A nanobody against the FAD-binding domain of C17H9.12c

The starting design was a 121-residue nanobody (VHH) set against several strands and adjoining loops of its target, the FR-type FAD-binding domain of the uncharacterized Schizosaccharomyces pombe protein C17H9.12c. All structures and binding outcomes here came from prediction, and none was measured.

Target sequence: EIYAPFTVNKITELTSDASLFSLVPQSPSEHLTTLEPIAKVTIRDPSMQVQRPYTPLYLDANELKFFIRKYEEGPVSSYIHSKKEGDTIELRGPFKTTKLD

Starting design: EVQLVESGGRLVRTGGSLRLSCAASGDTSDVMLMGWFRQAPGKEREVVAEILLDLGETWHADFVKGRFTISRDNAKNTVYLQMNSLKPEDTAVYYCAAVELGRDNSLYYHWGQGTQVTVSS

This is the structural model for those sequences.
């Protein structure tokens, strides 16, 4: 339950304010399992001491994917959207939620 | 509200082929991805394949790679699963899912009723 560094592997623009972010772990010793849609992770901007939960879409082998809208008033979503491929984002989790439906 | 209707499931022999369809209706403007999941009796539901509706990028689970192909129609309201080289272990209820990105960055899954695929030896 410690923040770990992930590399932004790919960013795919979907709309003017939403993108698909693909993140891979920087630690080679960890293999990610498939997350069902009920899992959440927490992403932080360490410089501003803020964090927010996000739901990953799906893991393939060693990858987390996130659809993220940028909000003008959202410091973490804005932080994520300031990143480029190759940059680092810190994640903690996953945490299960109680229900899908 | 997004509604999904699957079709195409039936009984086929080992080595056969089948094409599943899923039609989406309702307000689909924030649906970013659609996919196929399956659930065999006594097992957990598992993802089979997914497609990004706008860009057409696809993902297939390793256990179906090379045999199943997800695709979409031009209007991006219908997705298909082409299933080739079917095996008895592919027997399951196949569910269509649509993933909606909410304004709060939550993902909302919408599910169809399921369509039964049975592969006989």
């Amino acid at each position: 339950e410690i923040y770990a560094p992930f590399t932004v592997n790919k960013i795919t623009e979907l709309t003017s304010d939403a993108s698909l972010f693909s993140l891979v772990p920087q630690s080679p010793s960890e293999h990610l399992t498939t997350l069902e849609p009920i899992a959440k992770v927490t992403i932080r901007d360490p410089s501003m001491q803020v964090q927010r939960p996000y739901t990953p879409l799906y893991l393939d082998a060693n990858e987390l994917k996130f659809f993220i809208r940028k909000y003008e008033e959202g410091p973490v979503s804005s932080y994520i959207h300031s990143k480029k491929e190759g940059d680092t984002i810190e994640l903690r989790g996953p945490f299960k939620t109680t229900k899908l439906d | 509200e997004v509604q999904l209707v699957e079709s195409g499931g039936r009984l086929v022999r080992t080595g056969g082929s089948l094409r599943l369809s899923c039609a989406a209706s309702g307000d689909t403007s924030d649906v970013m991805l659609m996919g196929w999941f399956r659930q065999a009796p006594g097992k957990e539901r598992e993802v089979v394949a997914e497609i990004l509706l706008d860009l057409g990028e696809t993902w297939h689970a390793d256990f179906v790679k090379g045999r199943f192909t997800i695709s979409r129609d031009n209007a991006k309201n219908t997705v298909y699963l082409q299933m080739n080289s079917l095996k008895p272990e592919d027997t399951a209820v196949y569910y269509c899912a649509a993933v909606e990105l909410g304004r709060d960055n939550s993902l909302y899954y919408h599910w169809g009723q399921g369509t039964q695929v049975t592969v006989s030896s």

Residues were numbered sequentially along each chain, not by an antibody scheme. Binder Met32, Leu33, Leu52, Leu101 and Leu107 gathered around target Phe67. Target Arg69 formed a salt bridge with binder Asp30, and its backbone was hydrogen-bonded to binder Asn105. On a nearby target loop, Leu57 and Tyr58 met residues from the binder's CDR loops.

1. The first step combined p.Asp54Lys in CDR2 with p.Gly102Arg in CDR3. Asp54 had only grazed target Leu14, and Gly102 target Arg69. Compared with the starting design, the pair was predicted to enhance affinity, and it became the current lead. Lys54 lay at the edge of target Leu14 and Thr15, and Arg102 brushed target Arg69 and Tyr71. Such light contacts did not explain the gain, and neither replacement could be credited alone.

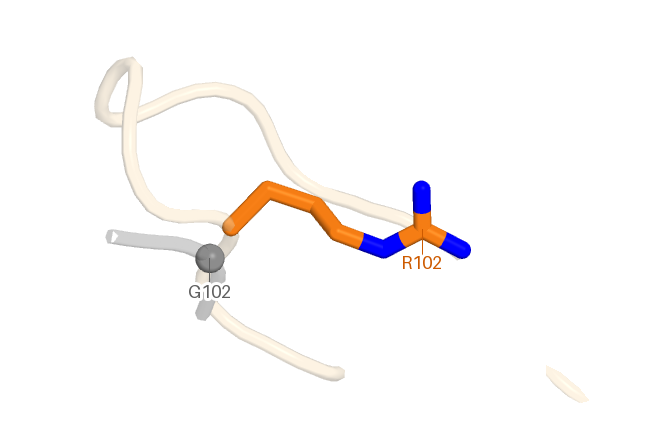
The p.Gly102Arg site, with old residues in gray and new in orange; target residues, blue in close-ups, were too distant to be drawn here. Each close-up shows one of several predicted models, with close polar atoms joined by dashes; only those that persist from model to model count as bonds in the text.

2. The replacement p.Met32Leu changed a CDR1 residue that rested on target Phe67. With it, predicted affinity decreased, and the current lead was kept. Leu32 still met Phe67, so no lost contact accounted for the result. The longer, more flexible methionine may have fitted the space better than a branched side chain.

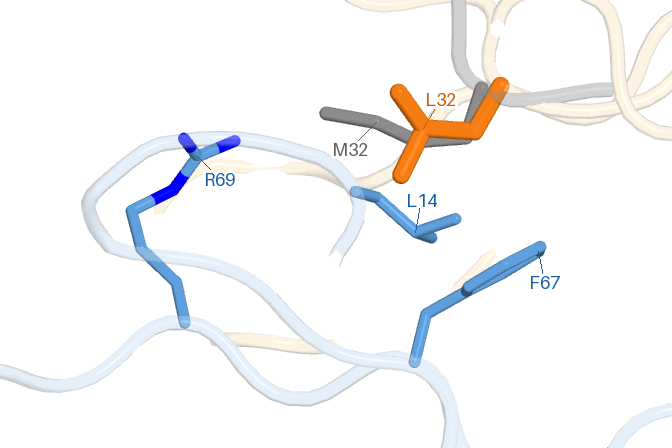
Binder p.Met32Leu beside target Leu14, Phe67 and Arg69.

3. In CDR3, p.Asn105His replaced a residue that lay against target Tyr54, Ile68 and Arg69 and hydrogen-bonded to the Arg69 backbone. The swap was expected to leave an about equally good binder and was not carried forward. His105 kept those interactions, reached target Tyr71 and made a backbone-to-backbone hydrogen bond with target Thr55, while binder Leu107 came off target Phe67. Histidine apparently could fill asparagine's polar role, with the gains and the loss perhaps cancelling.

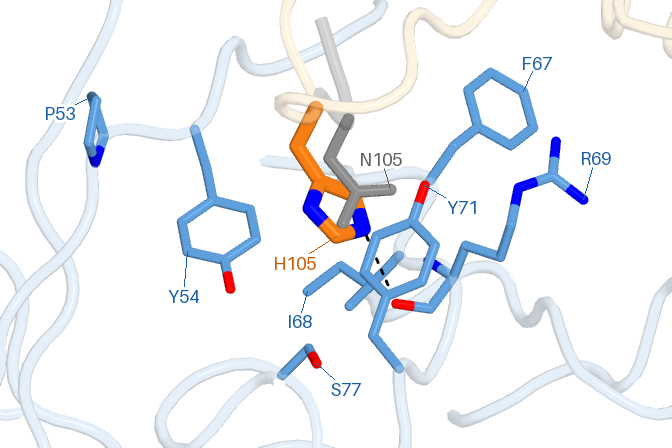
Binder p.Asn105His among target residues including Tyr54, Ile68, Arg69 and Tyr71.

4. This step made p.Leu52Asp in CDR2, where leucine had packed against target Leu20 and Phe67. Relative to the current lead, it was predicted to reduce affinity and was dropped. Asp52 only skimmed target Leu14, and binder Val99 lost target Leu57. A short, charged side chain was probably a poor cover for this hydrophobic patch, since a carboxylate gives up its water at a high cost.

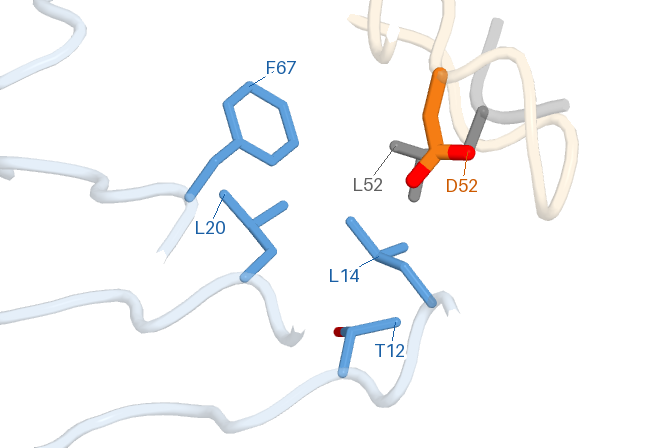
Binder p.Leu52Asp with target Thr12, Leu14, Leu20 and Phe67.

5. The replacements p.Leu101Thr and p.Leu107Ile came together. Leu101 had contacted target Phe67 and Arg69, and Leu107 target Thr55, Leu57 and Phe67. With both in place, computed affinity fell, so the leucines stayed. Of those target partners, Thr101 kept only Phe67 and Ile107 only Thr55. Both new side chains branch close to the backbone and probably lacked leucine's reach, though their effects were not separated.

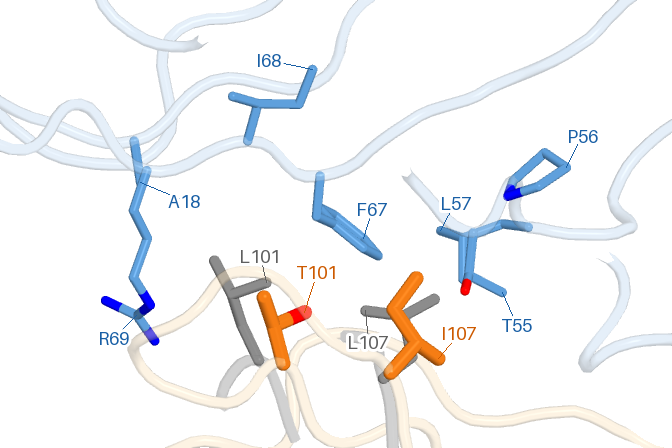
Binder p.Leu101Thr and p.Leu107Ile near target Thr55, Leu57, Phe67 and Arg69.

6. This step paired p.Leu55Phe with p.Leu107Arg. Leu55 had lightly touched target Thr12, Glu13 and Leu14, while Leu107 sat on target Thr55, Leu57 and Phe67. Swapping them in was predicted to leave a far weaker binder, and the current lead stood. The nanobody could not be placed reliably, so there were no new contacts to read. A charge pushed against hydrophobic target residues was a plausible cause, but the bulkier phenylalanine could also have contributed.

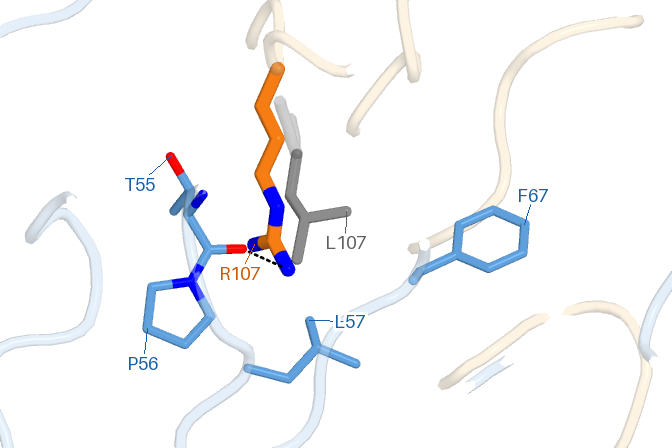
Binder p.Leu107Arg with target Thr55, Pro56, Leu57 and Phe67.

7. CDR3 received p.Arg102Pro and p.Asn105Glu. Arg102 had brushed target Arg69 and Tyr71, and Asn105 had held its site at target Tyr54, Ile68 and Arg69. Against the current lead, the pair was predicted to lower affinity and was set aside. The binder shifted: Pro102 met target Phe67 and made a backbone hydrogen bond to target Arg69, while Glu105 moved to target Pro53 and Tyr54 and the backbone of Thr55. Some packing was gained elsewhere, but the Asp30 salt bridge and the hydrogen bond from position 105, both to target Arg69, disappeared. Those losses may have outweighed the additions.

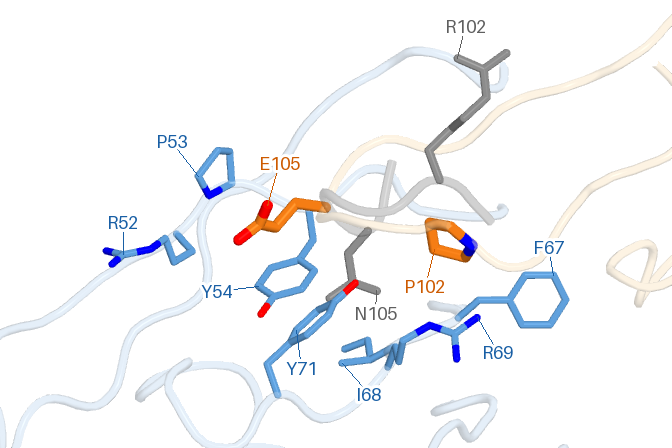
Binder p.Arg102Pro and p.Asn105Glu near target Pro53, Tyr54, Phe67 and Arg69.

8. The next pair was p.Ser106Asp and p.Tyr109Trp. In the current lead, Ser106 had scarcely reached target Thr55, and Tyr109 target Leu57. With these replacements, predicted affinity increased, and both were carried forward. Asp106 formed a salt bridge with target Lys40, and Trp109 lay against target Leu57 and Tyr58. Binder Lys54 also settled onto target Thr15 and binder Val99 onto target Phe67, while binder Leu101 gained a backbone hydrogen bond to target Arg69. The charge pairing and the broader ring were both plausible contributors, but neither was tested alone.

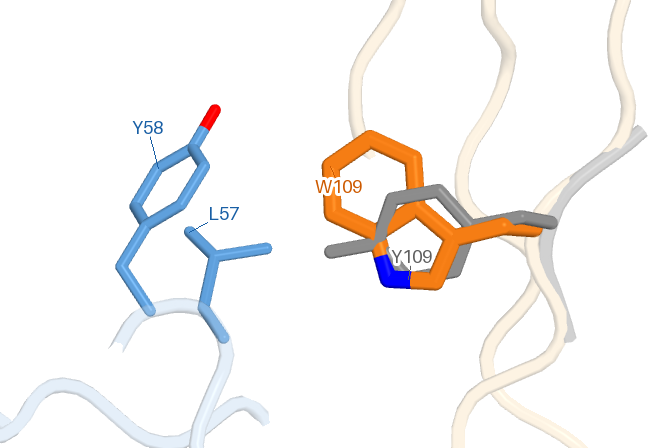
Binder p.Tyr109Trp beside target Leu57 and Tyr58.

9. This step joined p.Met32Ile to the reversion p.Trp109Tyr. Met32 had rested on target Phe67, and Trp109 on target Leu57 and Tyr58. The swaps were expected to leave a much weaker binder and were discarded. In a shifted pose, Ile32 still touched target Phe67, but Tyr109 had moved to target Ile38. Among other changes, binder Leu33 lost target Phe67 and binder Glu50 lost its hydrogen bond to target Tyr58. Branching at position 32, the smaller ring at 109, or both may have unsettled the fit.

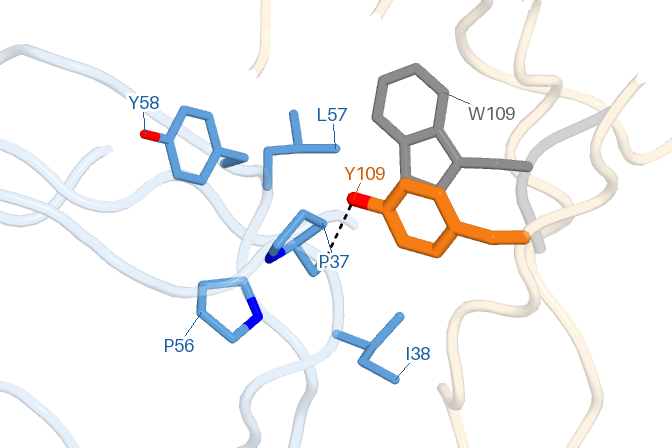
Binder p.Trp109Tyr near target Pro37, Ile38, Leu57 and Tyr58.

10. The replacements p.Leu101Gln and p.Asn105Phe changed residues that each packed against and hydrogen-bonded to target Arg69. Leu101 had also covered target Phe67, and Asn105 target Tyr54 and Ile68. Compared with the current lead, the pair was predicted to reduce affinity sharply and was not kept. No trustworthy pose emerged. On chemical grounds, glutamine may have been too polar beside Phe67, and the phenylalanine side chain could not hydrogen-bond to the target backbone.

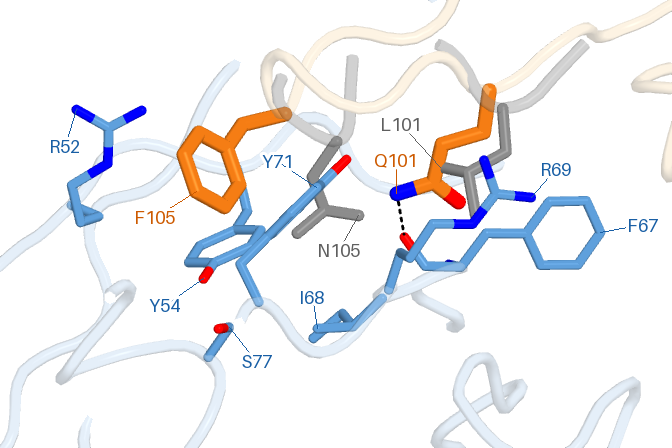
Binder p.Leu101Gln and p.Asn105Phe with target residues including Tyr54, Phe67, Ile68 and Arg69.

11. Here p.Arg103Ser accompanied p.Asn105Leu. Arg103 had grazed target Tyr71, and Asn105 had bonded to the backbone of target Arg69 beside Tyr54 and Ile68. With this pair, computed affinity fell steeply, and the current lead was retained. Ser103 lightly touched target Arg69 and Tyr71, whereas Leu105 found no stable partner. Binder Glu50 lost its hydrogen bond to target Tyr58, and binder Trp109 its packing there. Since histidine had been tolerated, position 105 seemed to need a hydrogen-bond donor, although a cost from losing Arg103 could not be excluded.

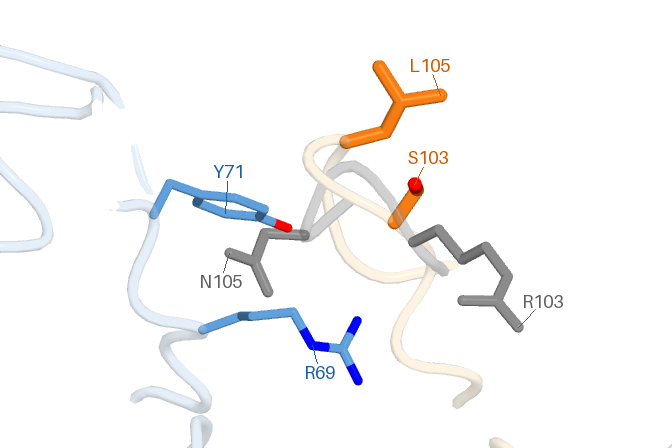
Binder p.Arg103Ser and p.Asn105Leu near target Arg69 and Tyr71, with the old binder laid onto the new pose.

12. This step combined p.Met32Leu with p.Glu50Asp. Met32 had contacted target Phe67, and Glu50 had both packed against and hydrogen-bonded to target Tyr58. Swapping them in gave a weaker predicted binder, and neither was adopted. Leu32 stayed on Phe67, while the shorter Asp50 kept the hydrogen bond without the packing. Binder Asp30 lost its salt bridge, and binder Lys54 left target Leu14 and Thr15. Because p.Met32Leu had been unfavorable alone, the share due to Asp50 was uncertain.

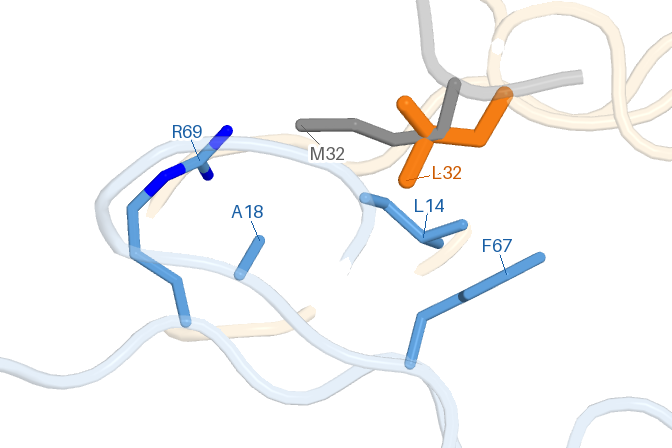
Binder p.Met32Leu with target Leu14, Ala18, Phe67 and Arg69.

13. In CDR1, p.Asp30Tyr replaced the salt-bridge partner of target Arg69. Relative to the current lead, it was predicted to reduce affinity, so aspartate stayed. Tyr30 lay against Arg69 and hydrogen-bonded to it and to target Asp17, but binder Leu101 lost its backbone hydrogen bond to Arg69. These neutral contacts apparently did not make up for the charge pair and the backbone bond.

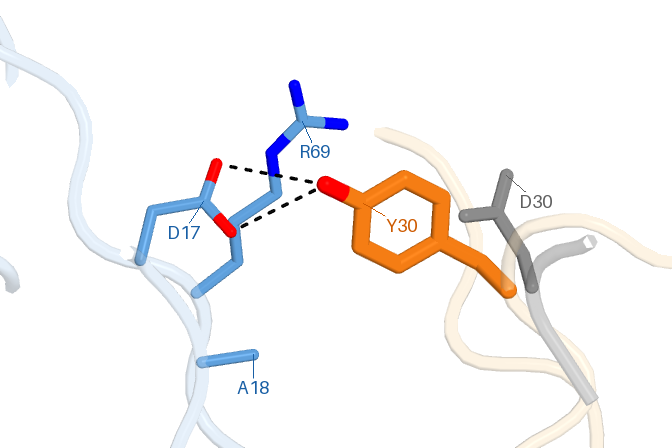
Binder p.Asp30Tyr beside target Asp17, Ala18 and Arg69.

14. In CDR2, p.Leu55Ile changed a residue that by then rested on target Leu14. With this replacement, predicted affinity rose, and the variant became the current lead. Ile55 touched the same target residue, so the contacts did not explain the improvement. Its different branching may have suited the loop or the surface of Leu14.

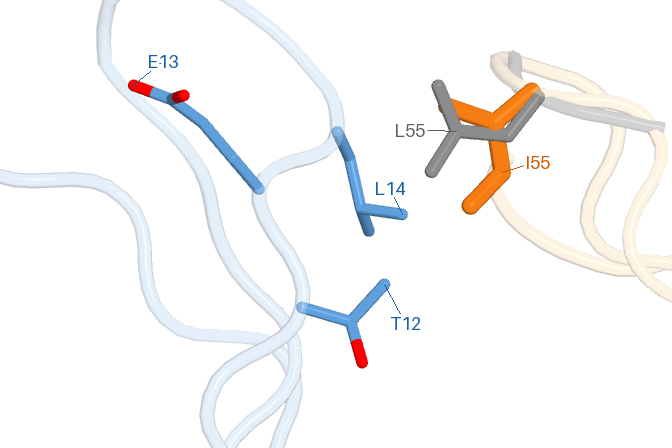
Binder p.Leu55Ile beside target Thr12, Glu13 and Leu14.

15. The replacement p.Leu101Gly was made where leucine had packed against target Phe67 and Arg69, with a backbone hydrogen bond to the latter. The swap was expected to leave a far weaker binder and was rejected. Gly101 kept the hydrogen bond but none of the packing. This suggested that the leucine side chain itself mattered, in line with the threonine and glutamine variants, though glycine may also have loosened CDR3.

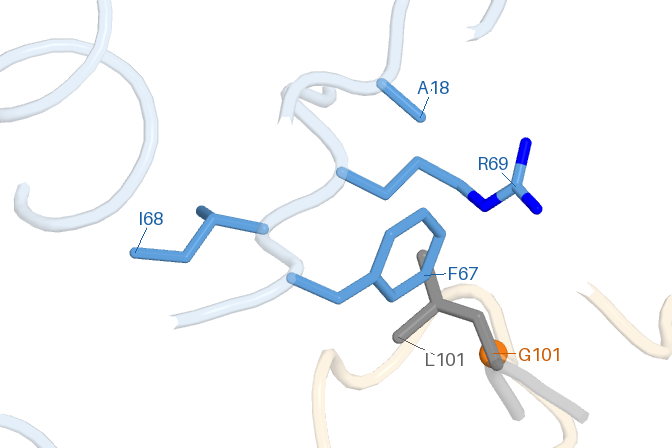
Binder p.Leu101Gly with target Ala18, Phe67, Ile68 and Arg69.

16. This step made p.Val99Trp in CDR3, where valine had touched target Leu57 and Phe67. Compared with the current lead, it was predicted to reduce affinity and was not taken up. Trp99 kept only Leu57, which binder Trp109 no longer packed against, while binder Leu101 gained target Ile68. The large ring probably competed with Trp109 for the same surface.

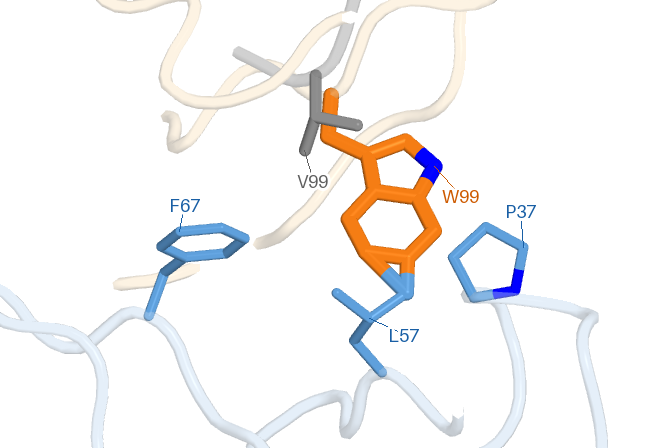
Binder p.Val99Trp beside target Pro37, Leu57 and Phe67.

The best design overall came from step 14 and carried p.Asp54Lys, p.Leu55Ile, p.Gly102Arg, p.Ser106Asp and p.Tyr109Trp. It was predicted to bind far better than the starting design, with moderate confidence in the modelled interface.

Final design: EVQLVESGGRLVRTGGSLRLSCAASGDTSDVMLMGWFRQAPGKEREVVAEILLKIGETWHADFVKGRFTISRDNAKNTVYLQMNSLKPEDTAVYYCAAVELRRDNDLYWHWGQGTQVTVSS

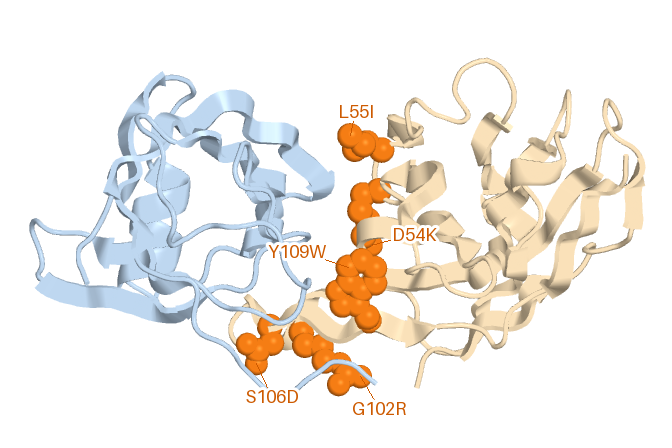
The final complex, with the target in pale blue, the binder in pale orange and side chains that differ from the start as orange spheres.

The predictions favored a closely fitted hydrophobic cover over target Phe67, built from binder Met32, Leu33, Leu52, Val99, Leu101 and Leu107. Single replacements supported flexible methionine at 32, leucine at 52 and 101, and compact valine at 99. At target Arg69, the preferred binder had an acidic side chain at 30 and a hydrogen-bond donor, asparagine or histidine, at 105. Toward the edges, it placed Ile55 on target Leu14 and kept Glu50 on target Tyr58. Binder Asp106 opposite target Lys40 and Trp109 over target Leu57 and Tyr58 were favored as a pair, as were binder Lys54 and Arg102.

The predictions argued against branching at binder position 32, an acidic side chain at 52, a bulky ring at 99, removal of the side chain at 101, and trading the salt bridge at 30 for neutral contacts. Less directly, because they came in paired replacements, they disfavored polar residues at 101, hydrophobic or acidic residues at 105, and isoleucine or arginine at 107.